# Side-chain swaps in a nanobody against a DUF1659 protein

The target was a bacterial DUF1659 domain-containing protein, and the binder was a nanobody (VHH).

Target sequence: MALQSLPYNSRLILRVQIGVQSGNPVLRNRSFNNVKPNAPDEAVYVVAQTLGNLQKYPVVKVVRTNDEELVEV

Starting nanobody: EVQLLESGGGLVQPGGSLRLSCAASGFTFSDAAMSWVRQAPGKGPEWVSAIFVTIGATDYADSVKGRFTISRDNSKNTLYLQMNSLRAEDTAVYYCAKLEGDGGRLSMYRGQGTLVTVSS

Computed backbone of the complex, before any changes:
Amino acid sequence: MALQSLPYNSRLILRVQIGVQSGNPVLRNRSFNNVKPNAPDEAVYVVAQTLGNLQKYPVVKVVRTNDEELVEV
Amino acid sequence: EVQLLESGGGLVQPGGSLRLSCAASGFTFSDAAMSWVRQAPGKGPEWVSAIFVTIGATDYADSVKGRFTISRDNSKNTLYLQMNSLRAEDTAVYYCAKLEGDGGRLSMYRGQGTLVTVSS
């Protein structure tokens, strides 16, 4: 049996710090569901930092998730 | 060279709508992240909205979210900002900007701007 892995969807999950409350960071998670599947991780990371910088929020975490379709060839 | 020409500004009553346009040239428009920035009289620049290519997403400042819509037409090399439910505090010169940089540090190339005045 021969299988091929085909990328078909990617998502970006971005966590930023939006403030401090009672000495603890206040965090916001944001999801972006339309990441181009063939985009390199470096390009996705640059966009994530840009999103934080435009809002002037420090970026705490950047997560990329990739979906692949497995097909028999 | 990068050229950006904003248009569509004018005088409008509160609650009204305007659509701004930005004609772009001198770069591959379809590959570029783009933004709108505004500057109210006597104030510093304020980011309004951005549209990205890599993640296929738009983003907005909280002050305009739900009222403004950024869009682009790559066949016409044109960026748009649809502004609805306008308020007096939206009065500003609006600039189209090309975003350049690697996310940690942004550079913007912007046009000369188009004035939007929201007044009774």

Residues are numbered sequentially along each chain, not by an antibody scheme. All structures and binding effects here were computed, and experiments might show something different.

The site combined a largely nonpolar helix face, including Val44, Val47, Leu51 and Leu54, with strand residues such as Arg28, Arg30, Phe32 and Val35 and the loop residue Lys36. The starting nanobody met helix and strands with CDR2, while CDR3 lay against the helix and framework residues added further contacts. Each candidate was compared with the parent, meaning the best design up to that point.

1. A50L, in CDR2, was predicted to bind far worse. Ala50 had only grazed the target's Leu54, and with leucine there the nanobody could not be placed reliably. There may have been too little room for the larger side chain, and alanine stayed.

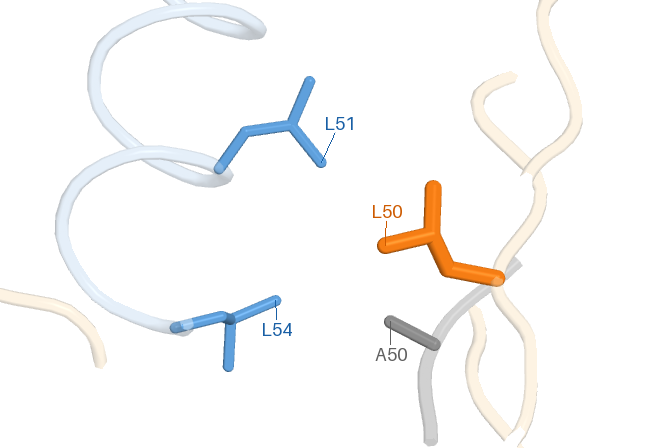
A50L is shown with the old side chain in gray, the new one in orange, and target residues Leu51 and Leu54 in blue. Dashes in these pictures mark polar contacts in a single prediction; the discussion ignores those that don't recur across predictions.

2. G104L, in CDR3, gave a predicted loss. Gly104 had made marginal contact with the target's Asn53, and the candidate had no dependable binding arrangement. Glycine permits backbone shapes that other residues resist, which this loop may have needed.

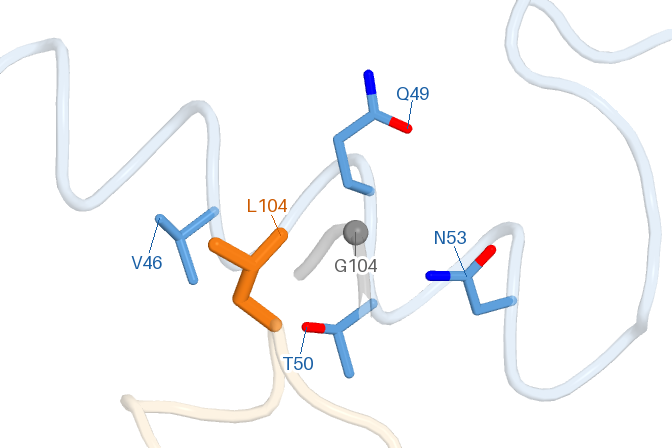
G104L is laid onto the parent's pose beside target residues Val46, Gln49, Thr50 and Asn53.

3. With D59Q, in CDR2, predicted binding was reduced. Asp59 had formed a salt bridge with the target's Arg30 and rested against its Leu51. No trustworthy complex emerged for glutamine, but a neutral amide cannot replace that charge pairing, which probably contributed.

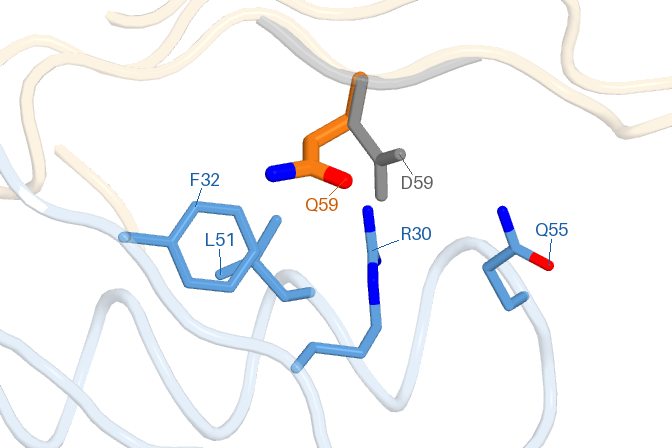
D59Q is overlaid on the parent's pose with target residues Arg30, Phe32, Leu51 and Gln55.

4. I55V, also in CDR2, was predicted to be severely damaging. Ile55 had nestled among the target's Leu12, Phe32, Val35 and Val47, whereas the candidate's placement was uncertain. Valine is only one carbon smaller, so the result suggested a need to fill this hydrophobic patch closely.

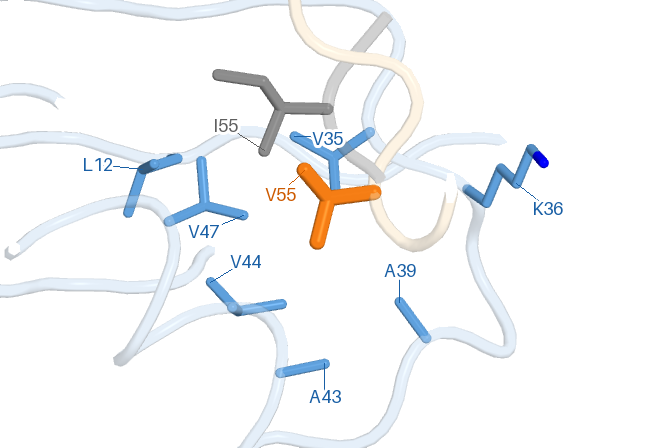
I55V is shown among target residues including Leu12, Val35, Val44 and Val47.

5. I55W was predicted to bind worse. The contacts of Ile55 gave way to a poorly defined complex. Tryptophan offers ample nonpolar surface, but its broad, rigid rings presumably matched the patch less well. The starting design remained the parent.

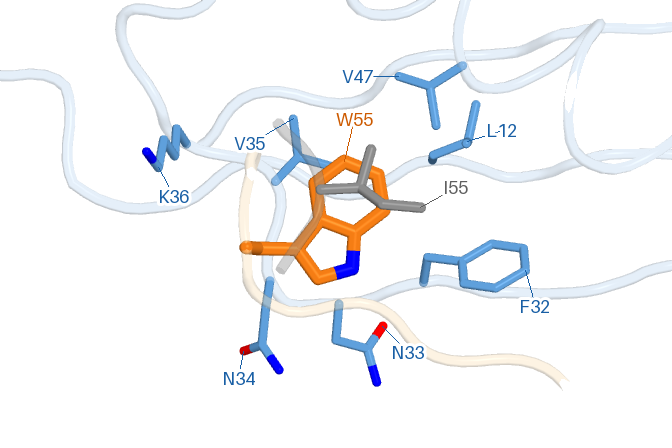
I55W is superimposed on the parent's pose near target residues including Leu12, Phe32, Val35 and Val47.

6. G103P, in CDR3, gave a predicted gain, and the candidate became the parent. Proline kept the backbone hydrogen bond that Gly103 had made to the target's Asn53 and added packing against its Val46 and Gln49. That packing, perhaps with a stiffer loop, could explain the gain. CDR2 also adjusted: the backbones of Val53 and Ile55 took over from Thr54 in hydrogen bonding to the target's Lys36, and Ile55 exchanged contacts with the target's Leu12 and Phe32 for contact with its Ala39.

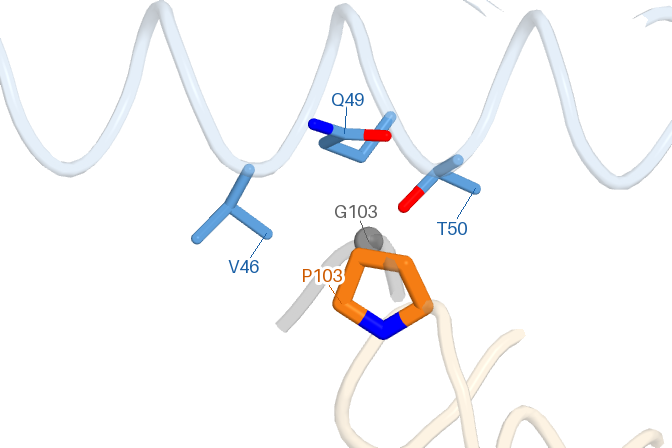
G103P is shown beside target residues Val46, Gln49 and Thr50.

7. G104L, now made next to Pro103, produced a large predicted loss. Gly104 had no persistent target contact in this parent, and the leucine candidate lacked a reliable placement. Contacts therefore did not explain the result, though losses in both backgrounds pointed to a role for glycine in shaping CDR3.

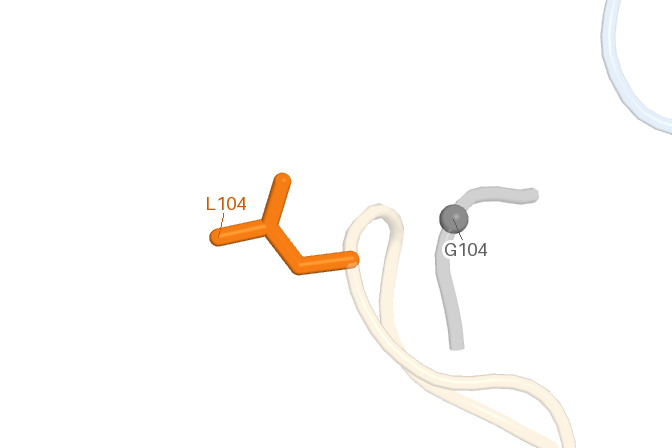
G104L is laid onto the parent's pose, with no target residue near enough to be drawn.

8. P103Q sharply reduced predicted binding. Pro103 had lain against the target's Val46 and Gln49 and hydrogen bonded through its backbone to Asn53, while glutamine left the binding mode unresolved. A long, flexible, polar side chain probably supplied neither the ring's compact surface nor its restraint on the loop.

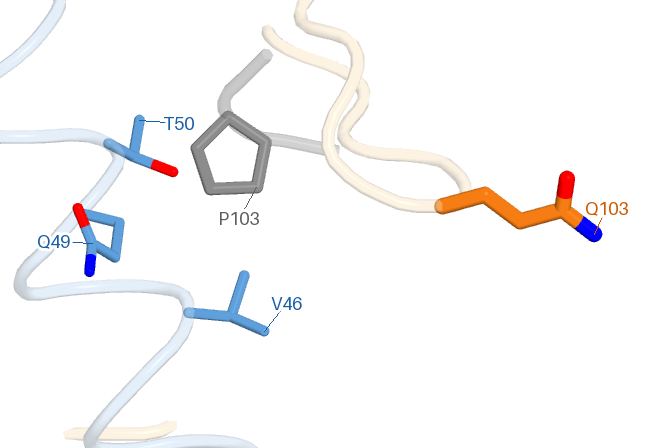
P103Q is overlaid on the parent's pose near target residues Val46, Gln49 and Thr50.

9. I55V, repeated on the Pro103 parent, was again predicted to bind far worse. Here Ile55 had contacted the target's Val35, Ala39, Ala43, Val44 and Val47, with a hydrogen bond between its backbone and that of the target's Lys36. Valine yielded no convincing complex, suggesting that isoleucine's extra reach still mattered.

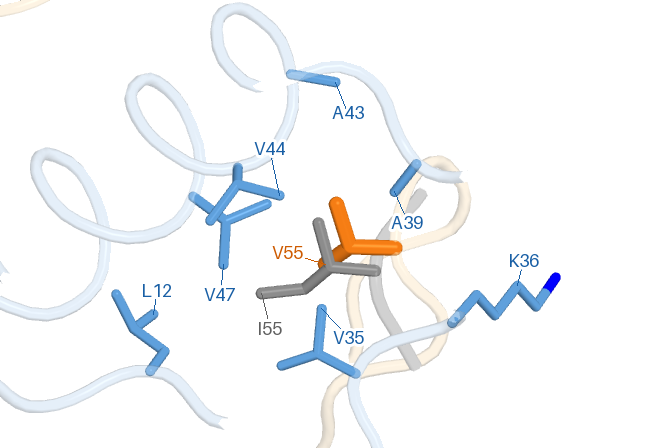
I55V is shown with target residues including Val35, Lys36, Ala39, Ala43, Val44 and Val47.

10. I55T was predicted to be highly damaging. The nonpolar cluster around Ile55 had no dependable counterpart in the candidate. Threonine branches like isoleucine but is shorter and carries a hydroxyl group, which would likely be costly to bury among valines and alanines.

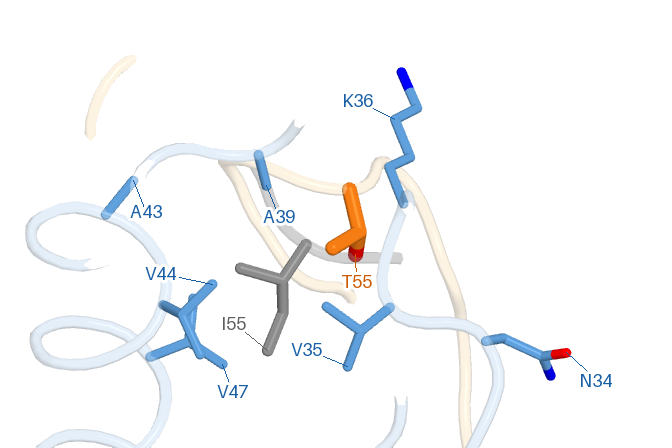
I55T appears among target residues including Val35, Ala39, Val44 and Val47.

11. D59E brought a predicted loss. Glutamate preserved the packing of Asp59 against the target's Phe32 and Leu51, but lost the salt bridge to its Arg30 and a hydrogen bond to its Gln55. Since the charge was the same, the extra methylene apparently carried the carboxylate out of position.

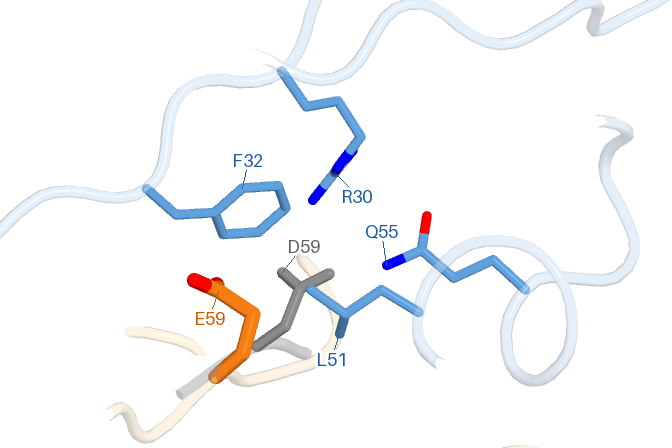
D59E is shown with target residues Arg30, Phe32, Leu51 and Gln55.

12. Predicted binding was greatly reduced by I55L. Unlike the parent, with Ile55 seated between the target's strand and helix, this candidate could not be positioned with confidence. Leucine matches isoleucine in size and is similarly nonpolar, but branches one carbon farther out, so shape seemed to matter too.

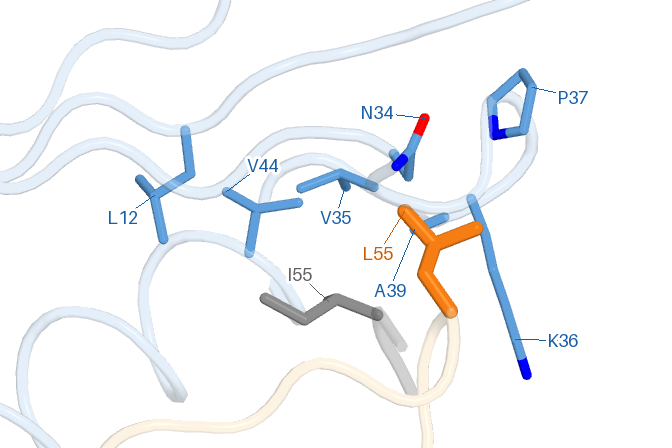
I55L is superimposed on the parent's pose near target residues including Val35, Lys36, Ala39 and Val44.

13. T54P, in CDR2, was predicted to bind much worse. Thr54 had only brushed the target's Lys36, Ala39, Ala43 and Val47, and no clear binding mode was found with proline. Proline removes a backbone NH and restricts the chain, which may have disturbed the flanking Val53 and Ile55, both hydrogen bonded to the target's Lys36.

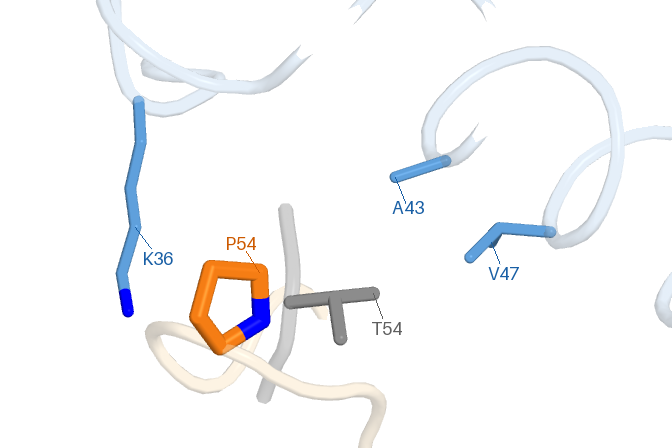
T54P is laid onto the parent's pose beside target residues Lys36, Ala43 and Val47.

14. G101I, in CDR3, was predicted to be advantageous and was carried forward with G103P. Gly101 had made no lasting target contact, whereas isoleucine leaned on Thr50 of the target helix. Meanwhile, the binder's Pro103 lost its contacts with the target's Val46, Gln49 and Asn53. The new nonpolar contact apparently outweighed those losses.

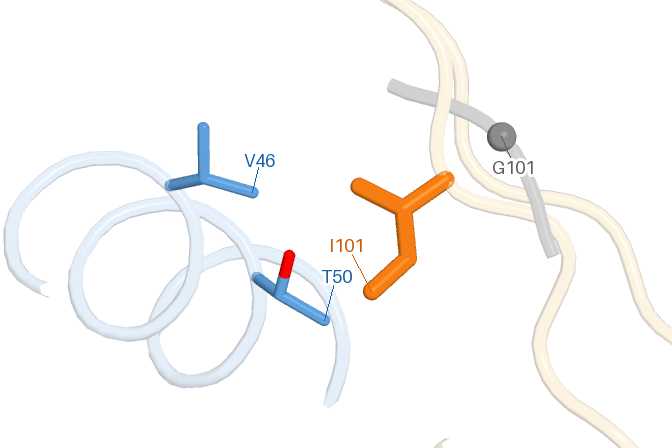
G101I is shown next to target residues Val46 and Thr50.

15. G56Y, in CDR2, led to a predicted loss. Gly56 had scarcely reached the target's Asn34 and Lys36; tyrosine packed against both and formed a backbone hydrogen bond with Asn34. The binder's Thr54 gained a backbone bond to the target's Lys36 and packing against its Ala43 and Val44. However, the binder's Val53 and Ile55 lost their bonds to Lys36, and Ile55 left the target's Ala39. The new contacts seemed a poor exchange for the parent's loop arrangement, and glycine stayed.

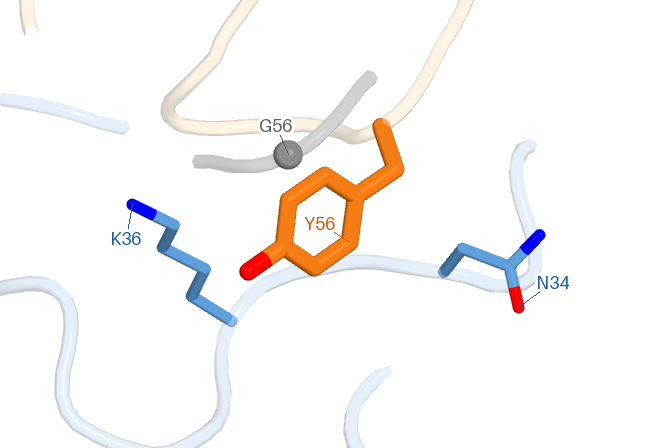
G56Y appears beside target residues Asn34 and Lys36.

16. A57I, in CDR2, improved predicted binding and joined G101I and G103P in the parent. Ala57 had made only glancing contact with the target's Phe32, while isoleucine fitted against its Phe32, Val35 and Val47. Although the binder's Ile55 gave up contact with Val35, the larger side chain probably filled the hydrophobic space between strand and helix more completely.

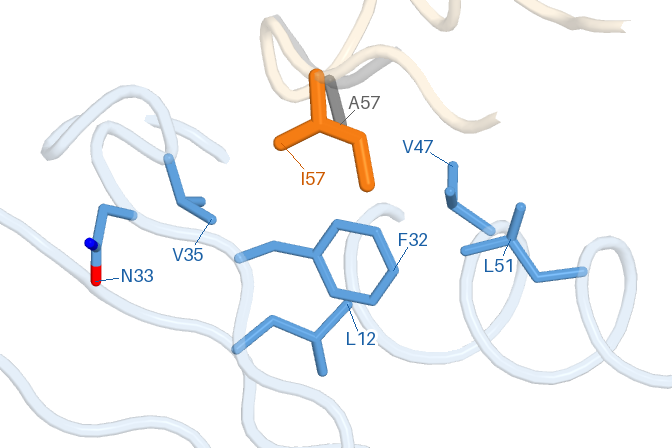
A57I is shown among target residues including Phe32, Val35, Val47 and Leu51.

17. D59F was predicted to bind worse. Phenylalanine kept contact with the target's Leu51 and reached its Gln55, but lacked aspartate's salt bridge to Arg30 and contact with Phe32. In the binder, Trp47 also parted from the target's Gln55, and Ile57 from the target's Val47. The framework residue Asp62 gained a salt bridge to the target's Arg30, apparently without making up the difference.

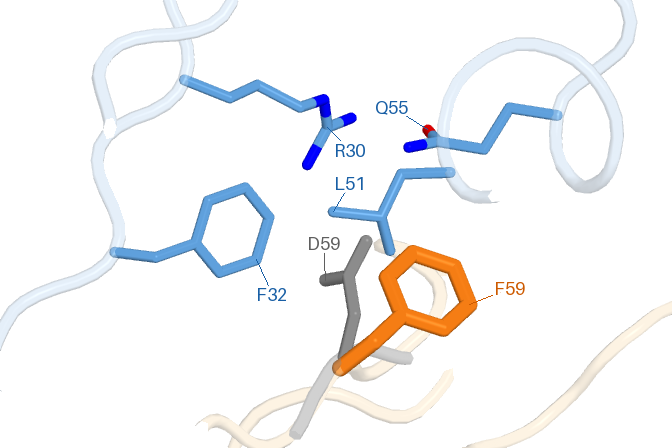
D59F appears with target residues Arg30, Phe32, Leu51 and Gln55.

18. I57K caused a large predicted loss. Ile57 had sat against the target's Phe32, Val35 and Val47, and lysine left no reliably placed complex. Burying a positive charge in this nonpolar patch was the likely cost.

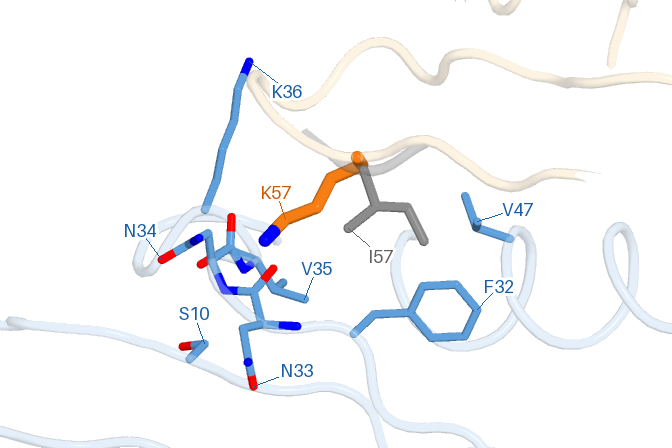
I57K is overlaid on the parent's pose near target residues including Phe32, Val35, Lys36 and Val47.

The best design overall was candidate 16, which carried A57I, G101I and G103P. It was predicted to bind far better than the starting nanobody, and its interface was modelled with confidence.

Final nanobody: EVQLLESGGGLVQPGGSLRLSCAASGFTFSDAAMSWVRQAPGKGPEWVSAIFVTIGITDYADSVKGRFTISRDNSKNTLYLQMNSLRAEDTAVYYCAKLEIDPGRLSMYRGQGTLVTVSS

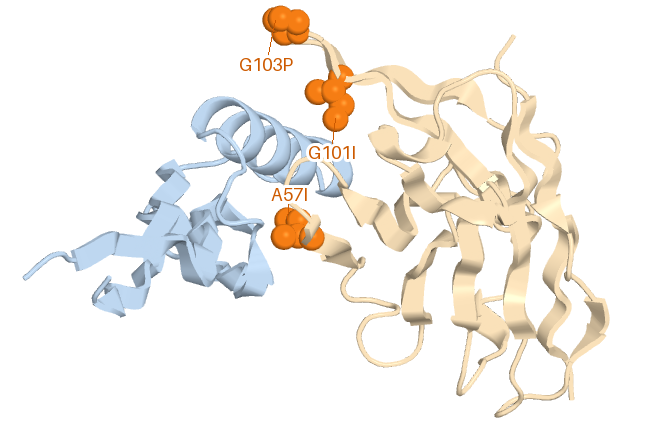
The whole final complex is shown with the target in pale blue, the binder in pale orange, and side chains that differ from the start as orange spheres.

Against this target, the predictions favored a closely fitted hydrophobic core in CDR2. Phe52 lay on the target's Val47, Thr50 and Leu51, Ile55 on its Ala39, Ala43, Val44 and Val47, and Ile57 across its Phe32, Val35 and Val47. In CDR3, Ile101 covered the target's Val46 and Thr50, and Leu106 its Thr50, Asn53 and Leu54. Proline was preferred at binder position 103, although its direct contacts did not persist once Ile101 was present.

Around that core, the favored design paired Asp59 with the target's Arg30 and hydrogen bonded to the target's Lys36 through the backbones of Val53 and Ile55. The framework, which was not varied, also took part: Trp47 met the target's Leu54 and Gln55, the Tyr60 backbone bonded to its Gln55, and Asp62 paired with its Arg28.

In the binder, the predictions argued against replacing Ile55, even with valine or leucine, against lengthening or neutralizing Asp59, and against lysine at position 57. They also favored keeping Ala50, Gly56 and Gly104 small and avoiding proline at position 54, even though those residues made little direct contact with the target.